The target is a cupin domain-containing protein from Bauldia.

Target sequence: MSGLKIRRVVTGTSPDGKAMIASDTVLESDGIAMMPGAGFVSIWGADGPQTLPTSGEKPDYTTWFPPAAGYRVEQITIPPSSTPPTPDLDMAEAAAEMNRKLPGLLEHMDPKHPGMHRTDTIDVVYVMSGRCVVELEGGETTDLGPGDILIQNGTRHAWRVPYDEPCTVLSISVGAARNG

Starting minibinder sequence: SRRERAREIIRRIIALIREFQFYLVFNYYLLEKNGDDDEILEALEAAYRNFEEQLRALIRELREVLESDDDD

Structure prediction before any mutation:
């Protein structure tokens, strides 16, 4: 089992105008063969402006990264970098699984910068447990541990965990316009 | 210790292999989606040369540690 379970409690407004607990759910991540030990949980999000009141129904979205004016709330577990790769991996099946479980993720990877990605988002990343290293495309790095916050302003970067324990983060990404 | 140093190098080798597997699947996806592209093929060749160079360096480091007089 990768990552921690996360309890999601959602409030809403009933048809007669009263506040309520609309849902109370435990979310879990599935494994992804291409990234053994990694965990991904889509918690909440939207693709555009929201109107209140709401019943607490989850907004409709599919892609892992938000469009402009959208946002995503996600829990991500990054395994130790030395986690063994999946033996006998079928590349076609692995790519198909990735596209099904994390739609849009592969499109944001850059063949010119292996292991790094860039998104048109501003991300607030909170380290829930473990430690990680963020590497920027120029080679500059920073270490993060529990309680630390990273504000990722759309720069190309990679996540590494050169430690024995995985790193679990909460990520809130907000879609942004990009010039250039 | 020699034992601890060897284990650390082996962990680095595993990490290198894991990263390369991800890169291979990613480039397989790009080739399937976009067809043959000289830029993608050039990037894959460069990534393979880099992987090979790093692996050779790590194997040299491991050999040096295993031949060391420095034991726990």
């Amino acid at each position: 089992m990768s990552g921690l379970k996360i309890r999601r409690v959602v409030t809403g407004t009933s048809p007669d105008g009263k506040a309520m607990i609309a849902s109370d759910t435990v979310l879990e991540s599935d494994g992804i063969a291409m990234m053994p030990g990694a965990g991904f949980v889509s918690i909440w999000g939207a693709d555009g402006p929201q109107t209140l009141p709401t019943s607490g129904e989850k907004p409709d979205y599919t892609t892992w990264f938000p469009p402009a004016a959208g946002y995503r709330v996600e829990q991500i577990t990054i395994p130790p970098s030395s986690t063994p790769p999946t033996p006998d991996l079928d590349m076609a099946e692995a790519a198909a699984e990735m596209n099904r479980k994390l739609p849009g993720l592969l499109e944001h990877m850059d063949p010119k910068h292996p292991g790094m990605h860039r998104t048109d988002t501003i991300d607030v990343v909170y380290v829930m447990s473990g430690r990680c290293v963020v590497e920027l495309e120029g080679g500059e790095t920073t270490d993060l541990g529990p309680g630390d916050i990273l504000i990722q302003n759309g720069t190309r970067h990679a996540w590494r965990v050169p430690y024995d324990e995985p790193c679990t983060v909460l990520s809130i990404s907000v879609g942004a316009a990009r010039n250039g | 210790s020699r034992r601890e140093r060897a284990r650390e190098i082996i962990r680095r080798i595993i990490a290198l292999i894991r990263e390369f597997q991800f890169y291979l699947v990613f480039n397989y996806y790009l080739l399937e989606k976009n067809g043959d592209d000289d830029e993608i093929l050039e990037a894959l060749e460069a990534a393979y040369r880099n992987f090979e160079e790093q692996l050779r360096a790590l194997i040299r480091e491991l050999r040096e540690v295993l031949e060391s007089d420095d034991d726990d």

Every structure and outcome here is a computed prediction, and none has been checked by experiment.

We begin with two mutations in the binder's first helix, glutamine 21 to tyrosine and phenylalanine 26 to leucine. Gln21 lies against the target's Pro85 and Leu89 and hydrogen-bonds to the backbone of Thr86, while Phe26 covers the target's Leu106, Met109, Asp110 and Pro111. Predicted affinity falls, so the starting design remains the parent, the one we build on. The mutant cannot be placed reliably on the target, which leaves no contacts to explain the loss.

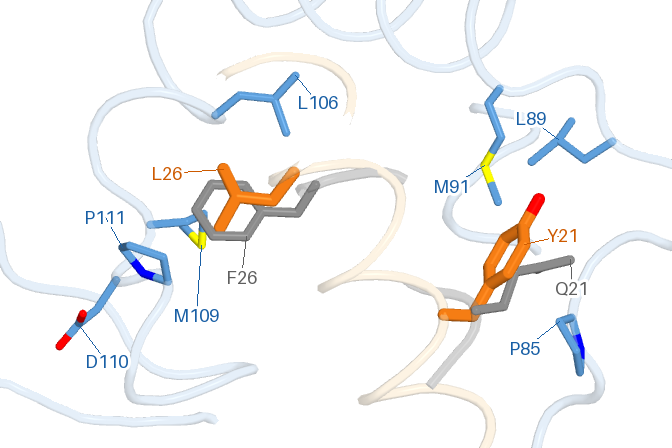
Phenylalanine 26 to leucine and glutamine 21 to tyrosine, with old side chains in gray, new ones in orange and target residues, including Pro85, Leu89, Leu106 and Met109, in blue. Each close-up shows one of several predicted models, with close polar atoms joined by dashes; the text goes by what most predictions agree on, which may be fewer bonds.

Now take isoleucine 14 to leucine, at a binder position that touches Ser82 in a target loop. Again predicted affinity falls, and the parent stays. The binding geometry is too uncertain to say why moving a single methyl group should matter.

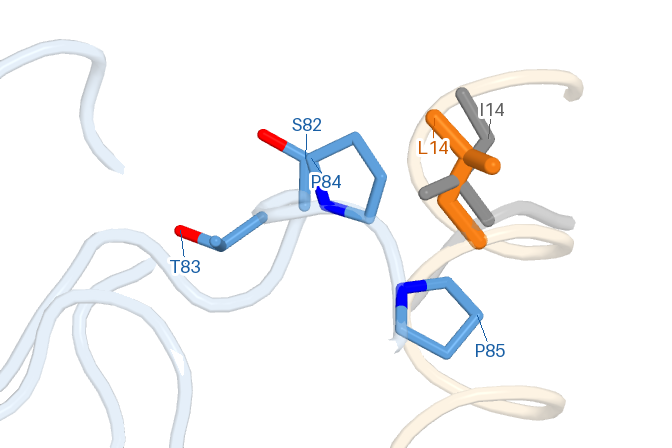
Isoleucine 14 to leucine, beside target residues Ser82 to Pro85.

The next mutant combines arginine 11 to lysine, in the first helix, with alanine 47 to phenylalanine, in the second. Arg11 touches the target's Ser82, and Ala47 has no lasting contact. Predicted affinity rises, and this becomes the parent. Lys11 keeps Ser82 and adds a salt bridge to the target's Asp164, while Phe47 reaches the target's Pro114. The binder's Tyr23 also shifts its hydrogen bond from the backbone of Pro111 to that of Gly115. Aromatic rings sit well against proline, so Phe47 is a plausible contributor, but the mutations arrive together and we cannot divide the credit.

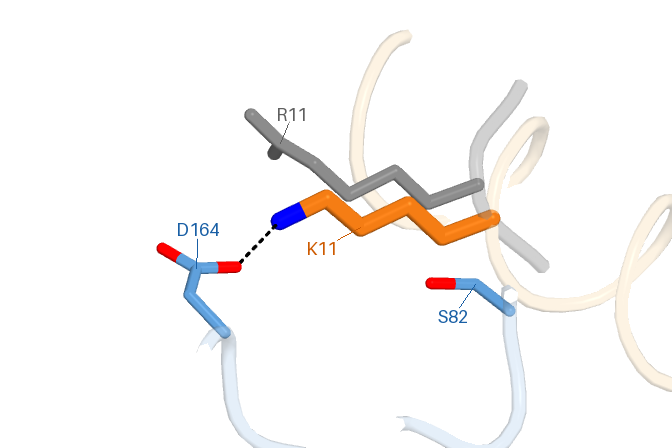
Arginine 11 to lysine, with the target's Ser82 and Asp164.

Farther along the first helix, we try tyrosine 29 to histidine and leucine 30 to asparagine. Tyr29 rests on the target's Leu106 and hydrogen-bonds to Glu107, and Leu30 meets the target's Pro111. The fall in predicted affinity is large, and we keep the parent. His29 still touches Leu106 and bonds to both Asn99 and Glu107, but Asn30 loses Pro111. The second helix suffers too: its Ala43 leaves Pro111, and its Glu39 loses a salt bridge to the target's Lys112. An extra hydrogen bond apparently cannot make up for lost nonpolar contact and a loosened hold on this loop.

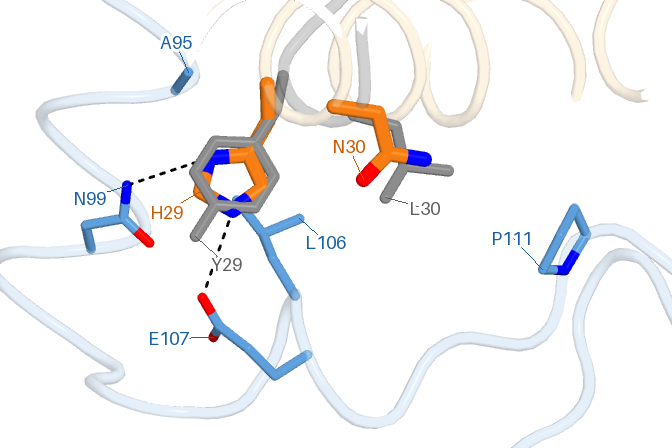
Tyrosine 29 to histidine and leucine 30 to asparagine, with the target's Asn99, Leu106, Glu107 and Pro111.

Here we pair glutamine 21 to arginine with phenylalanine 26 to leucine. In this parent, Gln21 contacts the target's Pro85, Thr86 and Leu89, and Phe26 contacts Leu106, Met109 and Pro111. Predicted affinity falls, so neither is kept. Arg21 preserves the hydrogen bond to the Thr86 backbone but fits less closely against that residue, and Leu26 no longer reaches Pro111. Either could be responsible, since both unsuccessful Leu26 mutants also replace Gln21.

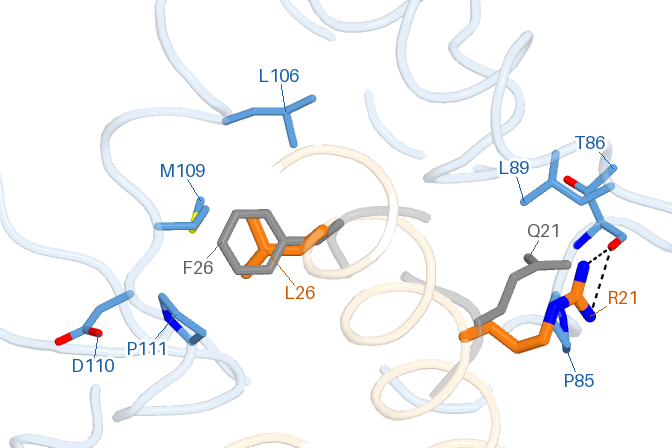
Glutamine 21 to arginine and phenylalanine 26 to leucine, with the target's Pro85, Thr86, Leu89, Leu106, Met109 and Pro111.

Consider tyrosine 23 to tryptophan together with lysine 33 to aspartate. Tyr23 touches the target's Met109, Pro114 and Gly115, bonding to the glycine's backbone, and Lys33 forms a salt bridge with the target's Glu107. This pair lowers predicted affinity and is set aside. Trp23 lies against Pro111 and Pro114 without the hydrogen bond, Asp33 makes no steady contact, and the binder's Leu30, Glu39 and Ala43 lose their partners. Removing the hydroxyl and putting a negative charge near a glutamate are both likely costs.

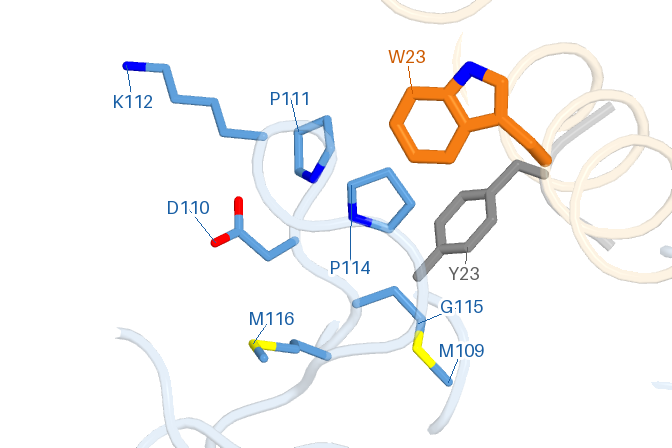
Tyrosine 23 to tryptophan, with the target's Met109, Pro111, Pro114 and Gly115.

We return to isoleucine 14 to leucine, now in the current parent, where Ile14 still touches the target's Ser82. Predicted affinity falls, and isoleucine stays. This time we can see that Leu14 retains Ser82, while the binder's Arg18, a helical turn away, loses its hydrogen bond to the target's Thr83 backbone. Isoleucine's shape may help seat this loop.

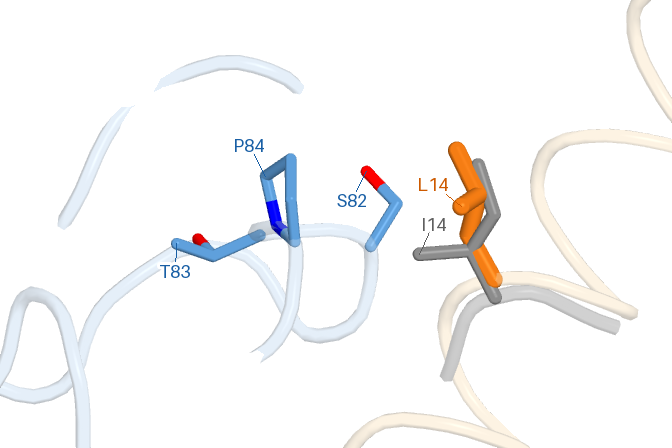
Isoleucine 14 to leucine, with the target's Ser82, Thr83 and Pro84.

Next come isoleucine 17 to leucine and phenylalanine 26 to valine. Ile17 only grazes the target's Pro85, whereas Phe26 spans Leu106, Met109 and Pro111. Predicted affinity rises, giving us a new parent with both mutations. Leu17 remains marginal and Val26 touches only Met109, but the binder's Leu24 now meets the target's Met91, and its Tyr29 meets Ala95. A smaller residue at 26 may let the helix settle closer, or leucine may help by favoring a helical backbone. This mutant cannot separate those ideas.

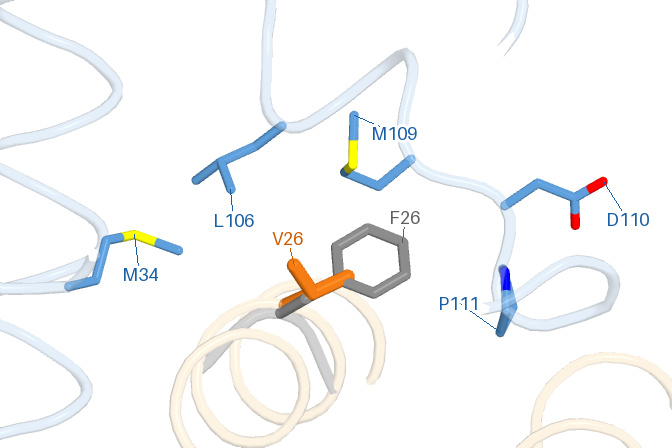
Phenylalanine 26 to valine, with the target's Leu106, Met109 and Pro111.

From there we make isoleucine 14 to serine and leucine 17 to isoleucine. Ile14 now contacts the target's Ser82 and Pro84, and Leu17 skims Pro85. The result is a fall in predicted affinity, leaving the parent in place. Ile17 is just as peripheral, while Ser14 hardly reaches the loop. The binder's Arg18 finds new backbone hydrogen bonds, but its Lys11 loses Ser82 and Asp164, and its Ala15 loses Ser81. Serine is probably too small to support the loop, though undoing Leu17 may also count.

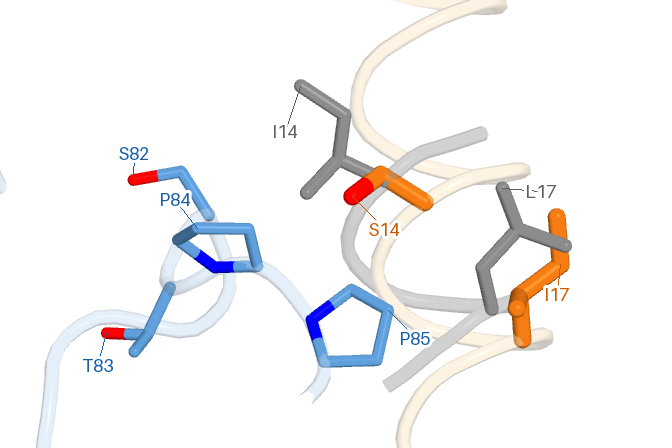
Isoleucine 14 to serine and leucine 17 to isoleucine, with target residues Ser82 to Pro85.

What about leucine 17 to phenylalanine with valine 25 to phenylalanine? Leu17 sits at the fringe of the target's Pro85, and Val25 nestles among the target's Met34, Met91, Ala94 and Ala95. Predicted affinity falls, and we discard both. Phe17 stays at the fringe, while Phe25 extends to Met98 and Leu106. Meanwhile the binder's Gln21 loses close contact with Thr86 and Leu89, and its Tyr23 trades the Gly115 hydrogen bond for one to Pro111. The ring at 25 touches more, but perhaps by pushing its neighbors out of position.

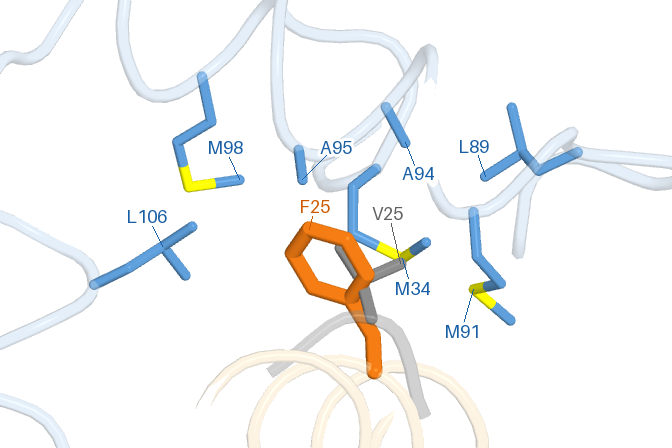
Valine 25 to phenylalanine, with the target's Met34, Met91, Ala94, Ala95, Met98 and Leu106.

Another mutant carries glutamate 19 to aspartate and, in the second helix, isoleucine 40 to valine. Glu19 brushes the target's Gly115, and Ile40 touches Pro111. Predicted affinity is essentially unchanged, and the parent stands. Neither shortened side chain holds a contact, suggesting that the originals contribute little.

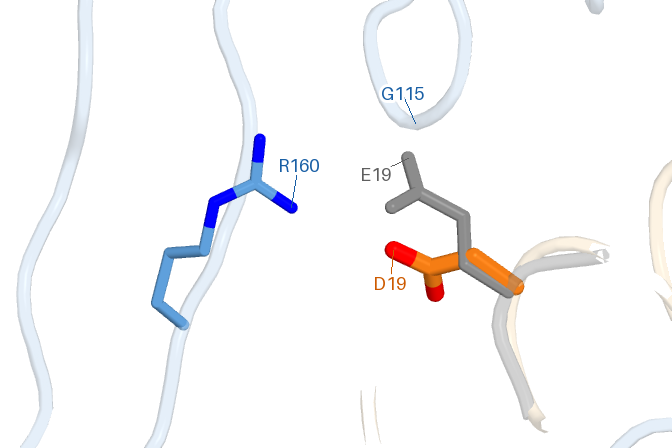
Glutamate 19 to aspartate, with the target's Gly115 and Arg160.

Now we make valine 25 to tryptophan alone, in the hollow formed by the target's Met34, Met91, Ala94 and Ala95. Predicted affinity falls sharply, so valine stays. Trp25 leaves both alanines and lies against Met34, Leu89, Asp90 and Met91, while the binder's Gln21, Leu24 and Tyr28 each lose contact with a target neighbor. The indole appears too big for the space.

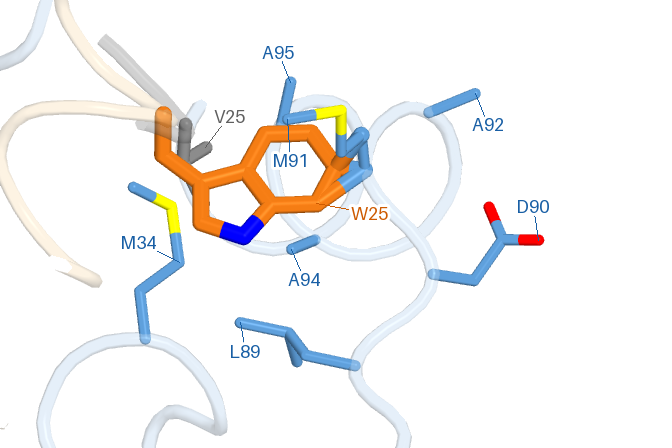
Valine 25 to tryptophan, with the target's Met34, Leu89, Asp90, Met91, Ala94 and Ala95.

At the same site we try valine 25 to leucine, adding one carbon to the side chain that faces those methionines and alanines. Here too predicted affinity falls, and the parent is retained. Leu25 touches the same target residues as valine, yet the binder's Phe22 loses Met34, its Tyr29 loses Ala95, and its Gln21 shifts from Thr86 toward Met34. All three larger replacements disturb their neighbors, which suggests that valine already fills the available room.

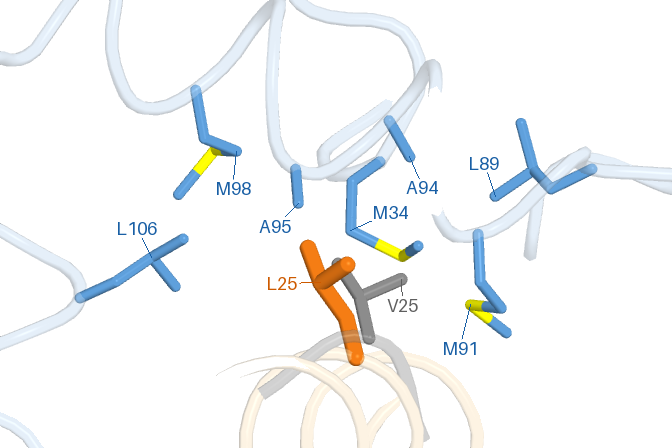
Valine 25 to leucine, with the target's Met34, Met91, Ala94 and Ala95.

We move to tyrosine 29 to methionine, paired with glutamate 39 to valine. Tyr29 contacts the target's Ala95, Leu106 and Glu107, with a hydrogen bond to the glutamate, and Glu39 forms a salt bridge with the target's Lys112. With these mutations predicted affinity falls, and neither goes forward. Met29 keeps only Leu106, and Val39 loses the lysine. Both give up a polar interaction, and methionine also lacks tyrosine's broad ring, so there are several plausible causes.

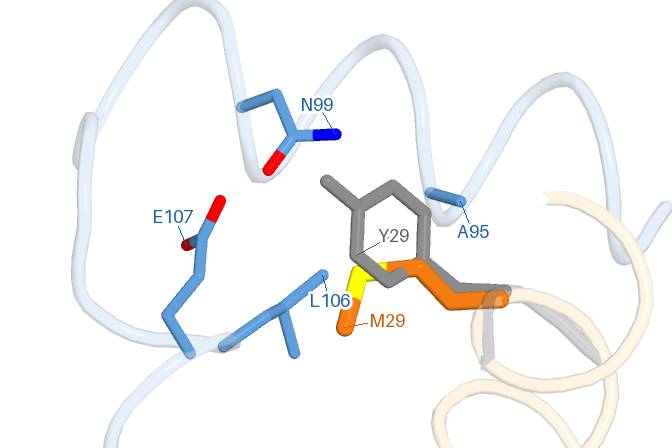
Tyrosine 29 to methionine, with the target's Ala95, Leu106 and Glu107.

Tyrosine 28 to phenylalanine removes the hydroxyl from a binder ring lying against Met91 and Ala92 in a target helix. Predicted affinity holds about level, and we stay with the parent. Phe28 makes the same contacts, so the ring seems to do the work here.

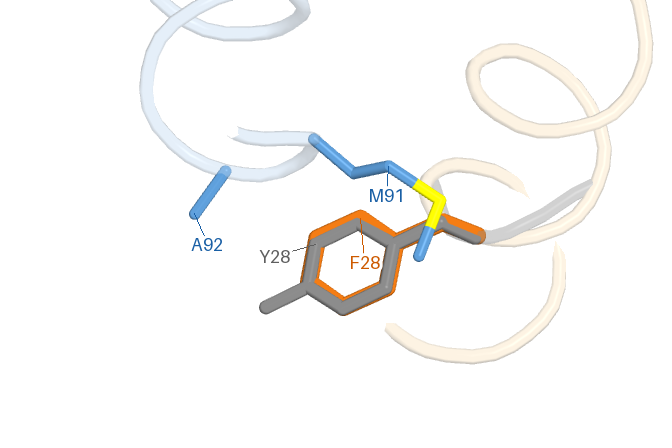
Tyrosine 28 to phenylalanine, with the target's Met91 and Ala92.

Then we have lysine 11 to arginine with glutamate 19 to lysine. Lys11 touches the target's Ser82 and pairs with Asp164, while Glu19 only just reaches Gly115. There is no clear change in predicted affinity, so the parent continues. Arg11 keeps Ser82 but lacks the salt bridge, and Lys19 finds no partner. Unless the mutations offset each other, that bridge is worth little, which points indirectly to Phe47 as the source of the earlier gain.

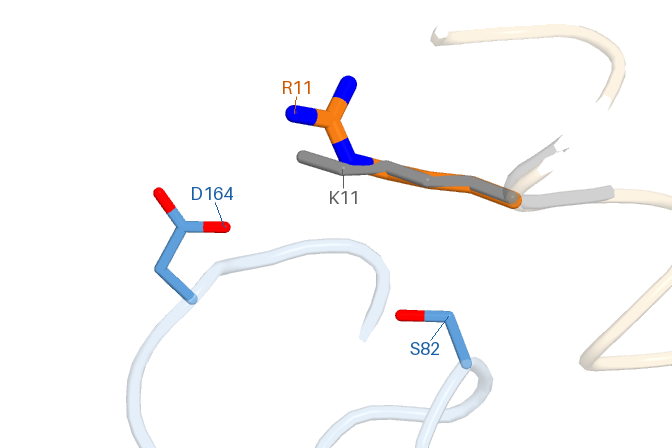
Lysine 11 to arginine, with the target's Ser82 and Asp164.

This mutant joins glutamate 19 to aspartate with alanine 43 to aspartate. Glu19 is at the edge of the target's Gly115, and Ala43, in the second helix, touches Pro111 and Lys112. Predicted affinity stays about where it was, and the mutations are not adopted. Asp19 has no steady contact, while Asp43 gives up Pro111 and forms a salt bridge with Lys112. That may be an even trade, particularly as the binder's Glu39 already pairs with this lysine.

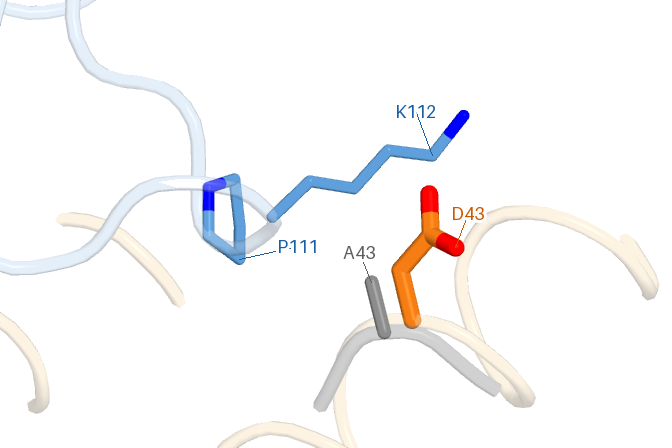
Alanine 43 to aspartate, with the target's Pro111 and Lys112.

Now consider asparagine 27 to tyrosine, at a position in the binder's first helix with no stable target contact. Predicted affinity rises, and the mutant becomes the parent. Tyr27 lies against the target's Pro111 and hydrogen-bonds to its backbone, although the binder's Leu24 and Val25 slip away from Met91. Because this mutation stands alone, we can credit it with the gain. Tyrosine probably suits the site by offering both a flat face for the proline ring and a hydroxyl for the backbone.

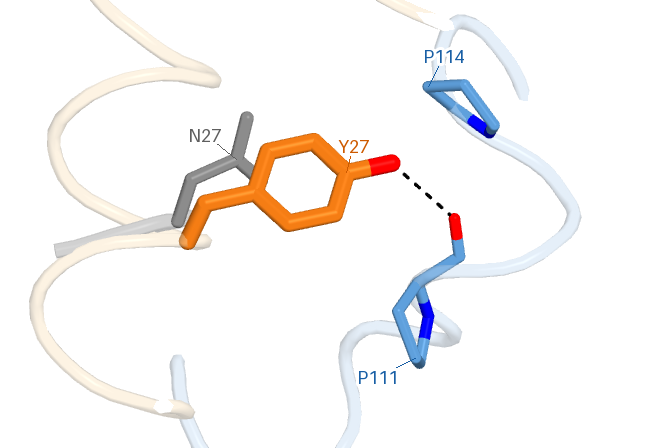
Asparagine 27 to tyrosine, with the target's Pro111 and Pro114.

That mutant is the best design overall. It differs from the start at Lys11, Leu17, Val26, Tyr27 and Phe47, its interface is modelled with confidence, and its predicted affinity is far higher.

Final sequence: SRRERAREIIKRIIALLREFQFYLVVYYYLLEKNGDDDEILEALEAFYRNFEEQLRALIRELREVLESDDDD

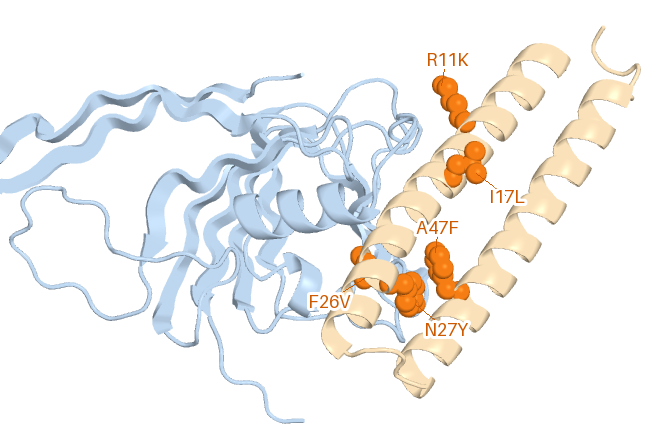
The final complex, with the target in pale blue, the binder in pale orange and side chains that differ from the start as orange spheres.

So what does this target want? The predictions favor one long binder helix carrying most of the interface, with a second helping at the target loop from Pro111 to Gly115. There they favor aromatic rings against prolines: the binder's Tyr27 on Pro111, and its Tyr23 and Phe47 on Pro114, with both tyrosines bonding to the backbone and Leu30 adding nonpolar cover.

In the middle, they favor a compact valine at binder position 25, accept valine at 26, and take either aromatic tested at 28. The binder's Phe22, never varied, covers the target's Met34, Met35 and Met109. Along the loop from Ser81 to Leu89, the favored arrangement is isoleucine at 14, with Arg18, also untested, and Gln21 bonding to the target backbone. Near the target's Glu107, it is tyrosine at 29 and a positive charge at 33, although these, like Gln21, Tyr23 and Leu30, were changed only in pairs.

Binder position 19 looks tolerant, and the extra salt bridges from 11 and 43 bring no clear predicted benefit. The models argue against enlarging 25, reshaping or shrinking 14, making 30 polar or placing an acid near Glu107. Above all, they favor new contacts that leave the neighboring ones well seated.